# A nanobody against an Enterobacterales DUF3168 protein

The nanobody covered a largely nonpolar surface on a DUF3168 domain-containing protein from Enterobacterales: the N-terminal helix, the glycine-rich loop after it, and part of a second helix. All complexes described here were modeled, and the binding outcomes are predictions drawn from them, not measurements.

Target sequence: MTEADVFALIGMLAGGQVYPYVAPLNAEGQTAVSAPWIVFSIVSENFGDTLCGPAEETDSVQVDVYAKSPDEARAIRELVQNALAPLNFTQLNRTNGYESETGLYRAMLEIQNQQ

Starting nanobody: EVQLVESGGGLVQPGGSLRLSCAASGRTFSIVSMAWYRQAPGKGRELVAGILSSDGKIYADSVKGRFTISRDNAKNTLYLQMNSLRPEDTAVYYCAALAYSDDPTDRTRGGFTDYWGQGTLVTVSS

Predicted structure:
Amino acid sequence: MTEADVFALIGMLAGGQVYPYVAPLNAEGQTAVSAPWIVFSIVSENFGDTLCGPAEETDSVQVDVYAKSPDEARAIRELVQNALAPLNFTQLNRTNGYESETGLYRAMLEIQNQQ
Amino acid sequence: EVQLVESGGGLVQPGGSLRLSCAASGRTFSIVSMAWYRQAPGKGRELVAGILSSDGKIYADSVKGRFTISRDNAKNTLYLQMNSLRPEDTAVYYCAALAYSDDPTDRTRGGFTDYWGQGTLVTVSS
Repeated sequence: MTEADVFALIGMLAGGQVYPYVAPLNAEGQTAVSAPWIVFSIVSENFGDTLCGPAEETDSVQVDVYAKSPDEARAIRELVQNALAPLNFTQLNRTNGYESETGLYRAMLEIQNQQ
Repeated sequence: EVQLVESGGGLVQPGGSLRLSCAASGRTFSIVSMAWYRQAPGKGRELVAGILSSDGKIYADSVKGRFTISRDNAKNTLYLQMNSLRPEDTAVYYCAALAYSDDPTDRTRGGFTDYWGQGTLVTVSS
């Protein structure tokens, strides 16, 4: 699974403000876009035991939604989860947070798939 | 490059129906997904419904069961059937498309570019 595969599924969410790994930064090194935005990363790619040939590839995808309210952040995360359904995830974790340096709410989704 | 033109907006009473259309032209072969967004006066733009690159459909909670998104690939046209309309559905509705970038070496947005129409006004009022 590649970044392009994930982007093709979720790239229209959050008004198109979807970024791999890091949101755009301004000259001062601060986030250059207004909430809401989405950042995603592919955090692991594993192959199982290969004694009998190639095993299954497992990818872990983390998606972080940043928004001005907790309700907005969670609503966008739900859209992300639905958009990623074709990846047939077997595990799913959600966390919520508040980023004091930006004043924004964060809704995180971490999922794993098996090919 | 892709051009999108919305139509079908208008004035309708609560409980009524409208069908929005979005005609795509240009490099339509590059389009991977399309969506409807809406923006009420003084509010941010919000997703209404989308057809993803997987051909899967997504809907905002506020429109589930009332709105249906569909696409006619032969006509390069996206539709939004809006039933049981409410005053809170009043907004400018925008068509959006996600497409492969014209520059395949540009990876700043995963190799994709988004395109937007100019919008069509829907007013739901008694």

Residues are numbered sequentially along each chain, without an antibody numbering scheme. At the start, the binder's CDR3 lay against target Ala4, Phe7, Ala8 and the adjoining loop, while CDR1 met target Met12. CDR2 reached target Ala8 and the second helix, and framework residues Tyr37 and Leu47 met the target's loop and Leu79, respectively. Each variant was built on the running best and compared with it.

## CDR3 against the first helix and loop

For this binder, Ala97Phe was predicted to hinder binding. Ala97, at the base of CDR3, only grazed target Met12, and the variant could not be placed confidently on the target. There may have been too little room for an aromatic ring.

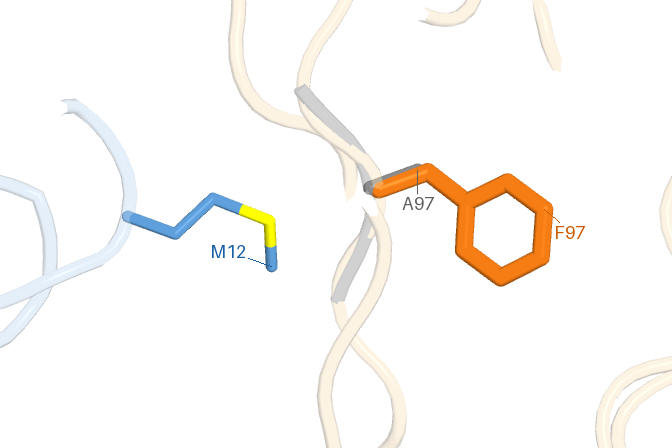
Ala97Phe overlaid on the earlier pose beside target Met12, with the old side chain gray, the new one orange and the target blue. Only one of the repeated predictions is pictured each time, with dashes for its possible hydrogen bonds; the text follows the consensus of the predictions, so the two can differ.

The computed outcome of Phe112Leu was a large loss of binding. The binder's Phe112 had rested against Ala4, Phe7 and Ala8 of the target, and no reliable pose emerged with leucine. Alanines leave a shallow patch on a helix, which a flat ring probably covered better than a branched side chain.

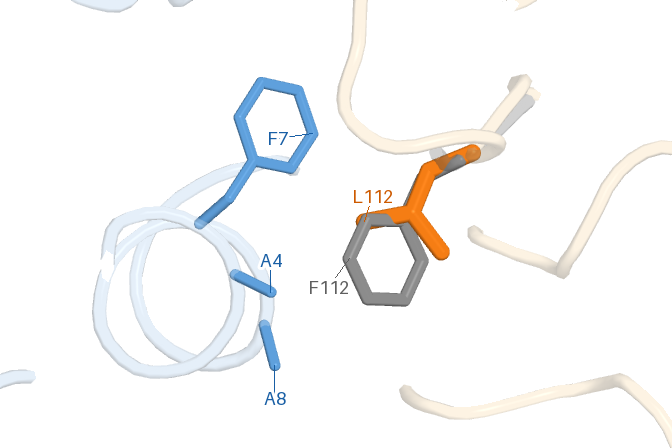
Phe112Leu overlaid on the earlier pose, with target Ala4, Phe7 and Ala8.

Predicted affinity for the Arg109Gly variant went down. The binder's Arg109 had both leaned on target Phe7 and hydrogen-bonded to the backbone of target Gly16. The new pose was uncertain, but glycine has no side chain for either job and may also have loosened CDR3.

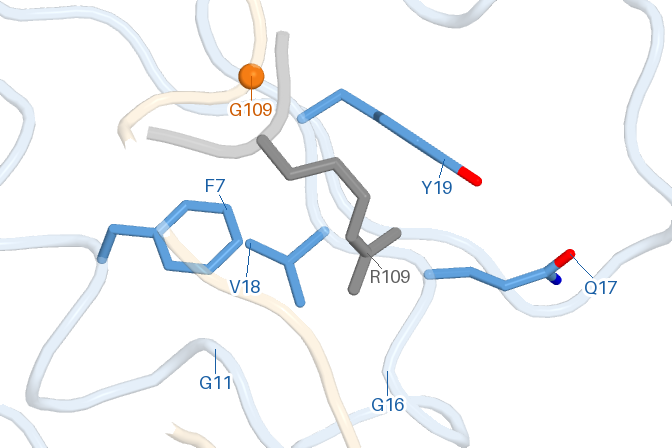
Arg109Gly overlaid on the earlier pose, near target Phe7, Gly11 and Gly16 through Tyr19.

For this binder, Ala96Val was predicted to hinder binding severely. Ala96 had only brushed target Met12, and the variant had no dependable pose. So light a contact hardly explained the loss, though valine's two extra methyl groups may have crowded the base of CDR3.

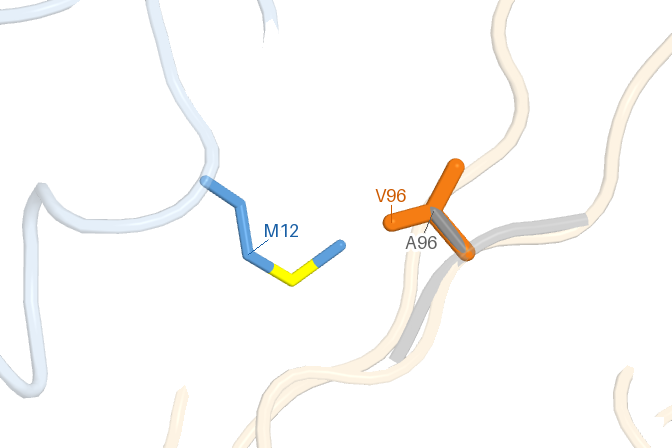
Ala96Val overlaid on the earlier pose, beside target Met12.

## The helix contacts and their surroundings

The modeled outcome of Met34Asp was no real change in binding. Neither residue at this CDR1 position kept contact with the target. Elsewhere, binder Tyr37 gained a hydrogen bond to the backbone of target Ala8, and binder Leu98 reached target Ala4, without evident benefit. The edit was not kept.

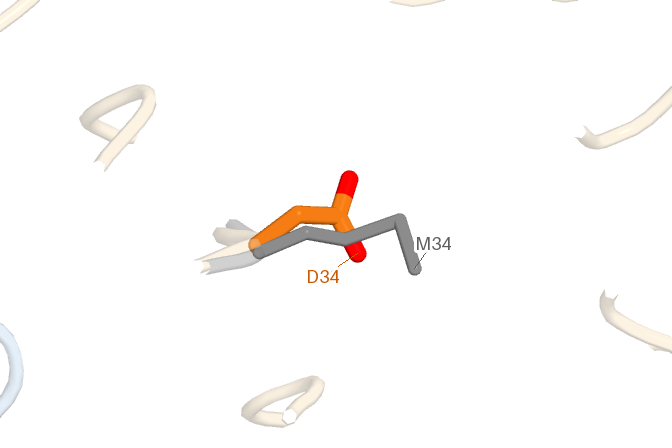
Met34Asp, with the earlier binder overlaid on the new pose and no target residue close enough to draw.

Predicted affinity for the Phe112Trp variant fell sharply. No trustworthy arrangement replaced phenylalanine's fit against target Ala4, Phe7 and Ala8. Aromatic character alone was apparently insufficient, and the larger indole may not have fitted the same space.

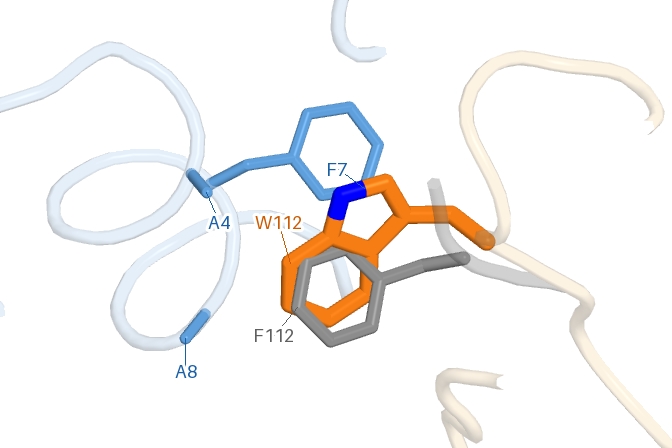
Phe112Trp set on the earlier pose, against target Ala4, Phe7 and Ala8.

For this binder, Ser53Arg hindered predicted binding. Ser53 in CDR2 had sat against target Ala8 and hydrogen-bonded to its backbone, whereas the arginine variant's placement was unclear. A short polar side chain plausibly suited this close approach better than a long charged one.

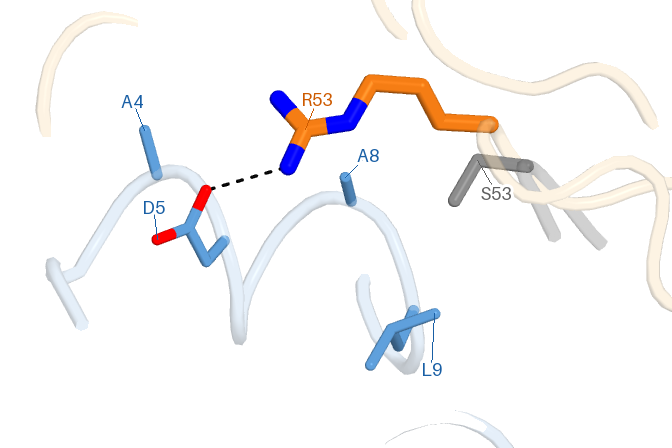
Ser53Arg with target Ala4, Asp5, Ala8 and Leu9.

The predicted outcome of Phe112Val was a large loss of binding, with no convincing pose. Valine is hydrophobic but was probably too short to span target Ala4, Phe7 and Ala8 as phenylalanine had. Together with the leucine and tryptophan variants, this suggested a requirement for shape.

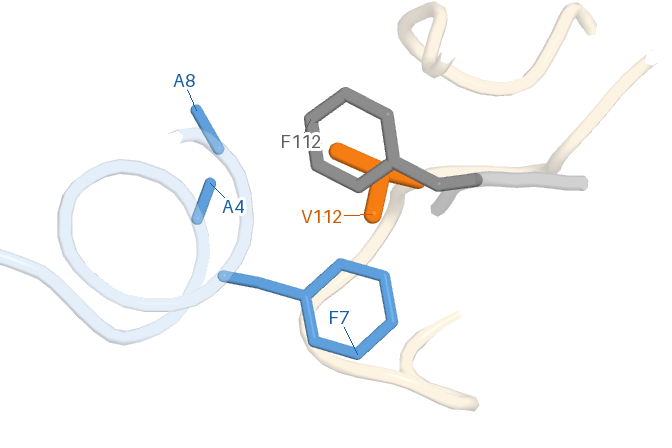
Phe112Val with target Ala4, Phe7 and Ala8.

Predicted affinity for the Tyr59Val variant stayed about the same. Tyr59 in CDR2 had made glancing contact with target Leu79, and valine made no lasting contact at all. The ring seemed to contribute little to the interface, and the edit was not carried forward.

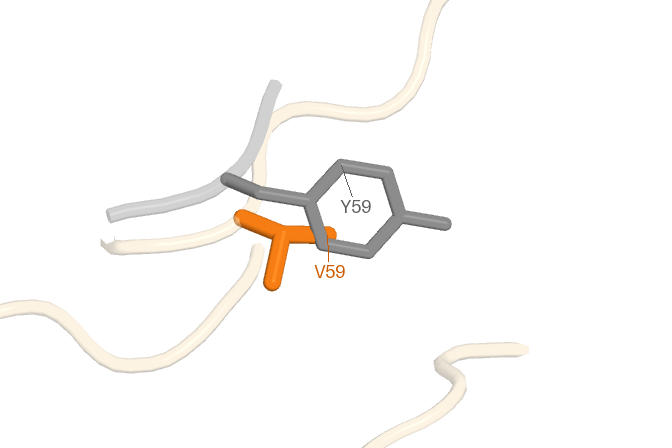
Tyr59Val, with no target residue near enough to be shown.

For this binder, Phe112Glu was expected to hinder binding severely, and the complex could not be modeled with confidence. Replacing the ring that covered target Ala4, Phe7 and Ala8 presumably cost nonpolar packing. A carboxylate is also costly to bury where nothing can offset its charge.

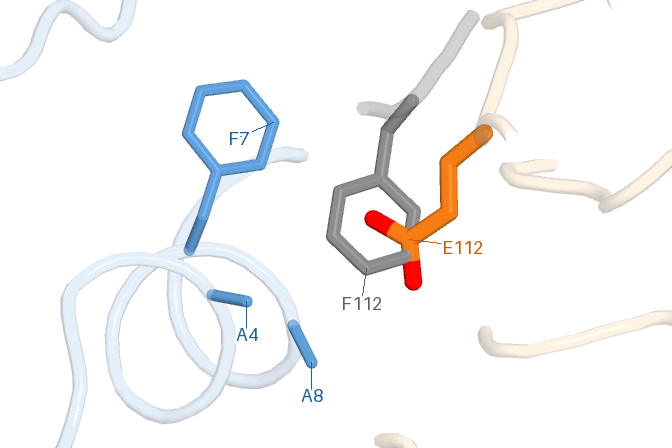
Phe112Glu overlaid on the earlier pose, facing target Ala4, Phe7 and Ala8.

## CDR1 beside target Ala8 and Met12

The computed outcome of Ser33Tyr was a large loss of binding. The binder's Ser33 had lain just within reach of target Ala8 and Met12. Tyrosine gave no reliable pose, and its bulk may have held the two surfaces apart. A light contact need not mean spare room.

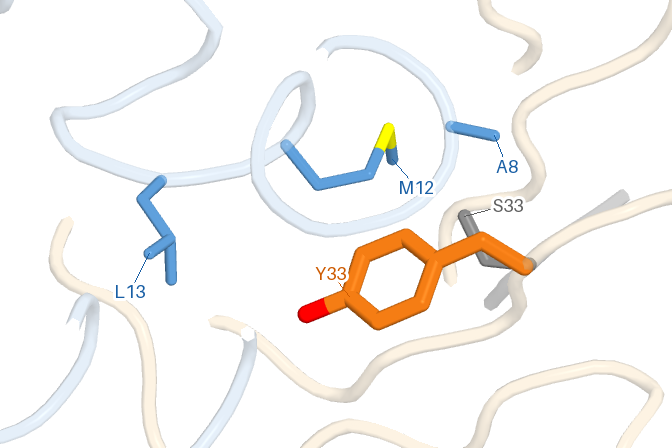
Ser33Tyr with target Ala8, Met12 and Leu13.

Predicted affinity for the Ser33Asp variant went down, and its contacts remained uncertain. Aspartate is much smaller than tyrosine, so bulk was perhaps not the only constraint. Its charge probably suited target Ala8 and Met12 less well than serine's neutral hydroxyl.

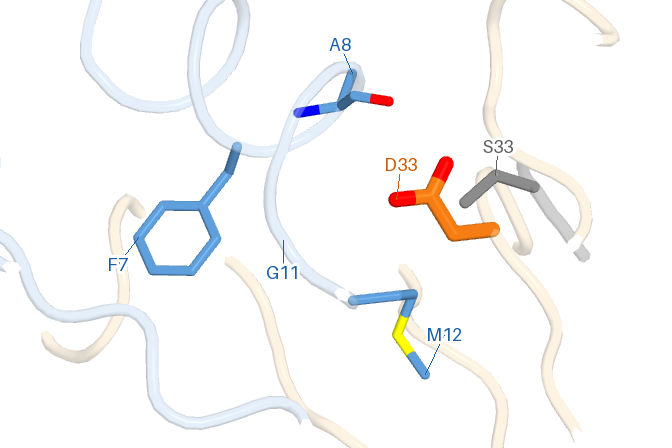
Ser33Asp with target Phe7, Ala8, Gly11 and Met12.

## The glycine-rich loop and the second helix

For this binder, Arg109Asn was predicted to hinder binding, and no clear pose emerged. Asparagine can donate hydrogen bonds, but it probably lacked the length to lie along target Phe7 and reach the backbone of target Gly16. Lost reach would account for the glycine result too.

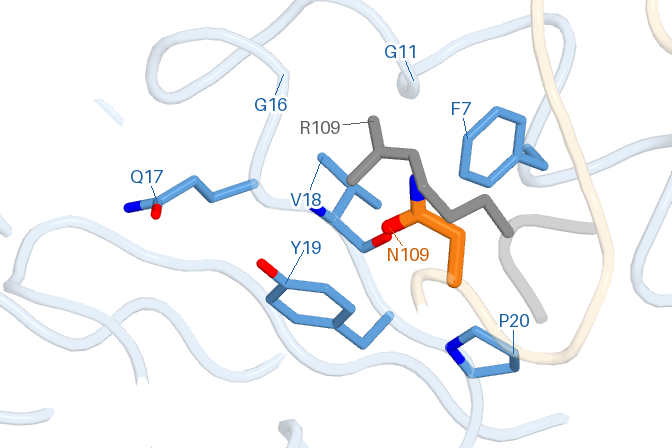
Arg109Asn with target Phe7, Gly11 and Gly16 through Pro20.

The modeled outcome of Ile58Phe was a large loss of binding. Ile58 in CDR2 had nestled against target Asn82 on the second helix, while the variant could not be positioned reliably. Both side chains are hydrophobic, so the ring's size or shape was the likelier difficulty.

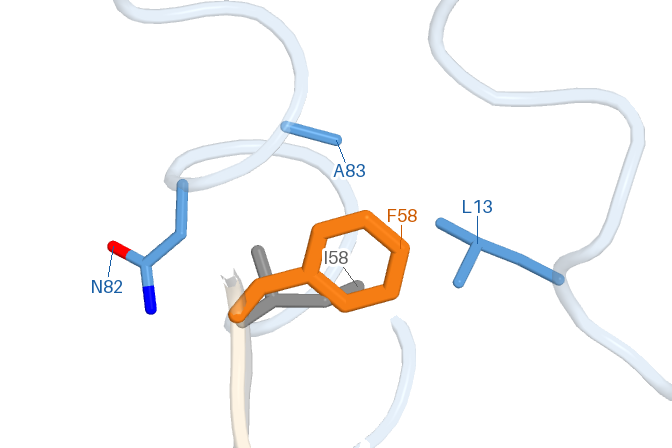
Ile58Phe overlaid on the earlier pose, with target Leu13, Asn82 and Ala83.

## CDR3 around target Phe7 and Met12

Predicted affinity for the Leu98Asp variant dropped steeply. The binder's Leu98 had fitted among target Phe7, Gly11 and Met12. With aspartate the pose was in doubt, plausibly because a short charged group could neither fill this nonpolar space nor stay hydrated there.

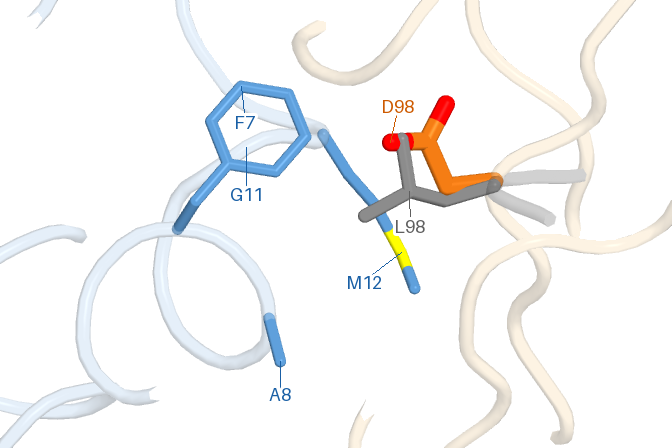
Leu98Asp with target Phe7, Ala8, Gly11 and Met12.

For this binder, Leu98Met hindered predicted binding, though less than aspartate had. Methionine preserved hydrophobicity but yielded no dependable complex. Its flexible, unbranched chain may have matched target Phe7, Gly11 and Met12 less closely than leucine did. The starting design remained the running best.

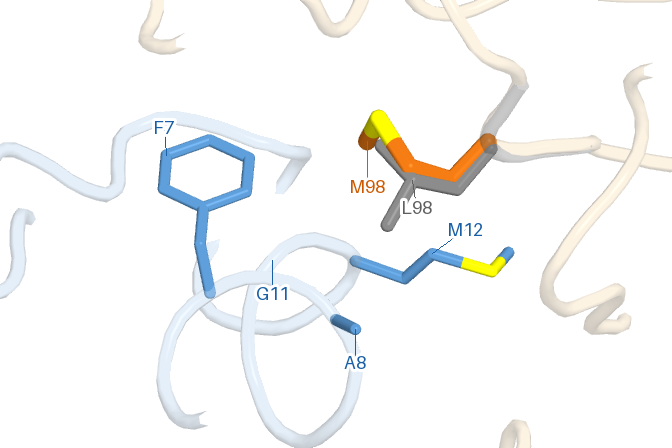
Leu98Met overlaid on the earlier pose, with target Phe7, Ala8, Gly11 and Met12.

The predicted outcome of Asp114Leu was a large gain in binding. The binder's Asp114 had only skimmed target Gly15 and Gly16, whereas leucine settled against target Met12. Trading a charge for nonpolar packing probably explained the gain, even though binder Leu98 lost its contact with target Phe7. This variant became the running best.

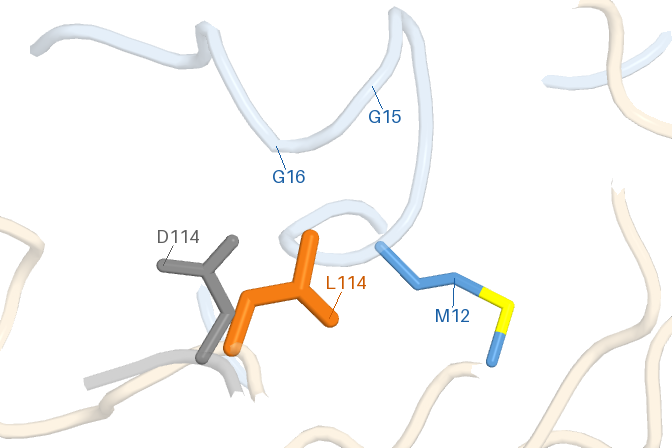
Asp114Leu with target Met12, Gly15 and Gly16.

Predicted affinity for the Gly110Leu variant, built on Asp114Leu, went up. The binder's Gly110 had scarcely met target Ala4 and Phe7, while leucine lay against target Glu3, Phe7 and Pro20. Binder Leu98 also regained target Phe7, and binder Tyr37 now packed against target Met12. The new side chain likely covered surface that glycine had left open, and the edit was kept.

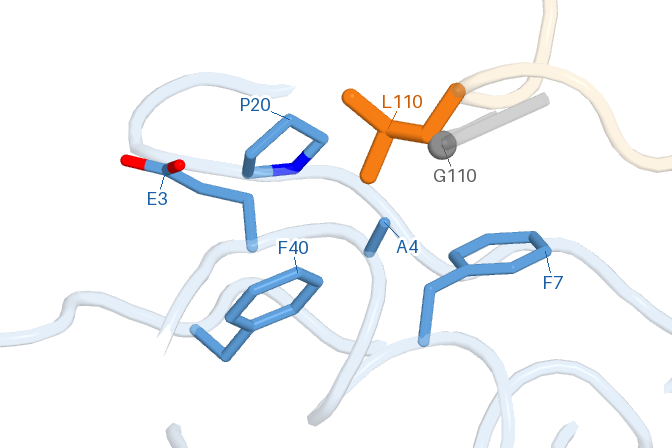
Gly110Leu with target Glu3, Ala4, Phe7, Pro20 and Phe40.

## The whole interface

The best design overall carried Asp114Leu and Gly110Leu. It ranked far above the start in predicted binding, and its interface was modeled with confidence.

Final nanobody: EVQLVESGGGLVQPGGSLRLSCAASGRTFSIVSMAWYRQAPGKGRELVAGILSSDGKIYADSVKGRFTISRDNAKNTLYLQMNSLRPEDTAVYYCAALAYSDDPTDRTRLGFTLYWGQGTLVTVSS

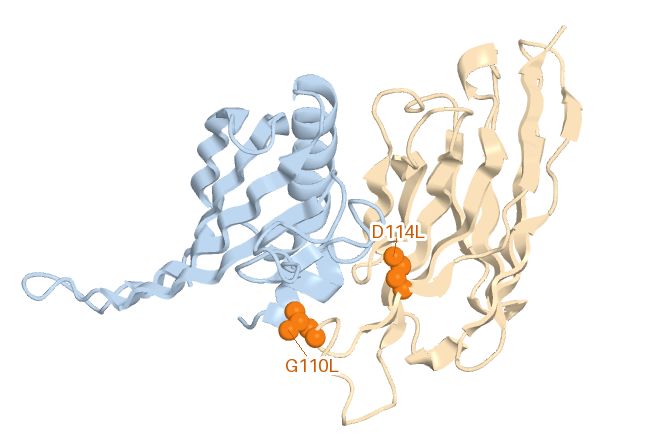
The final complex, with the target pale blue, the binder pale orange and the side chains changed by Gly110Leu and Asp114Leu as orange spheres.

The predictions favored closely fitted hydrophobic cover around target Phe7 and Met12, supplied mainly by the binder's CDR3. That meant leucine at 114 against target Met12, leucine at 110 against target Glu3, Phe7 and Pro20, and leucine at 98 against target Phe7 and Gly11. At binder position 112, phenylalanine far outranked leucine, valine, tryptophan and glutamate.

The target's glycine-rich loop offered backbone hydrogen bonds, taken up by binder Tyr37 and Arg109, and arginine was favored over both shorter replacements. The second helix was covered by binder Leu47, Leu52, Ser54 and Ile58. Of those four only Ile58 was varied, so preferences at the others remained untested, as they did at binder Ala35, Tyr37 and Trp116 against the loop.

The predictions also favored keeping the binder's Ser33, Ser53, Ala96 and Ala97 small, although Ser53 was not among the final design's main contacts. They argued against added bulk at those positions or at 58, and against negative charge at 33, 98, 112 or 114, near the target's nonpolar surface.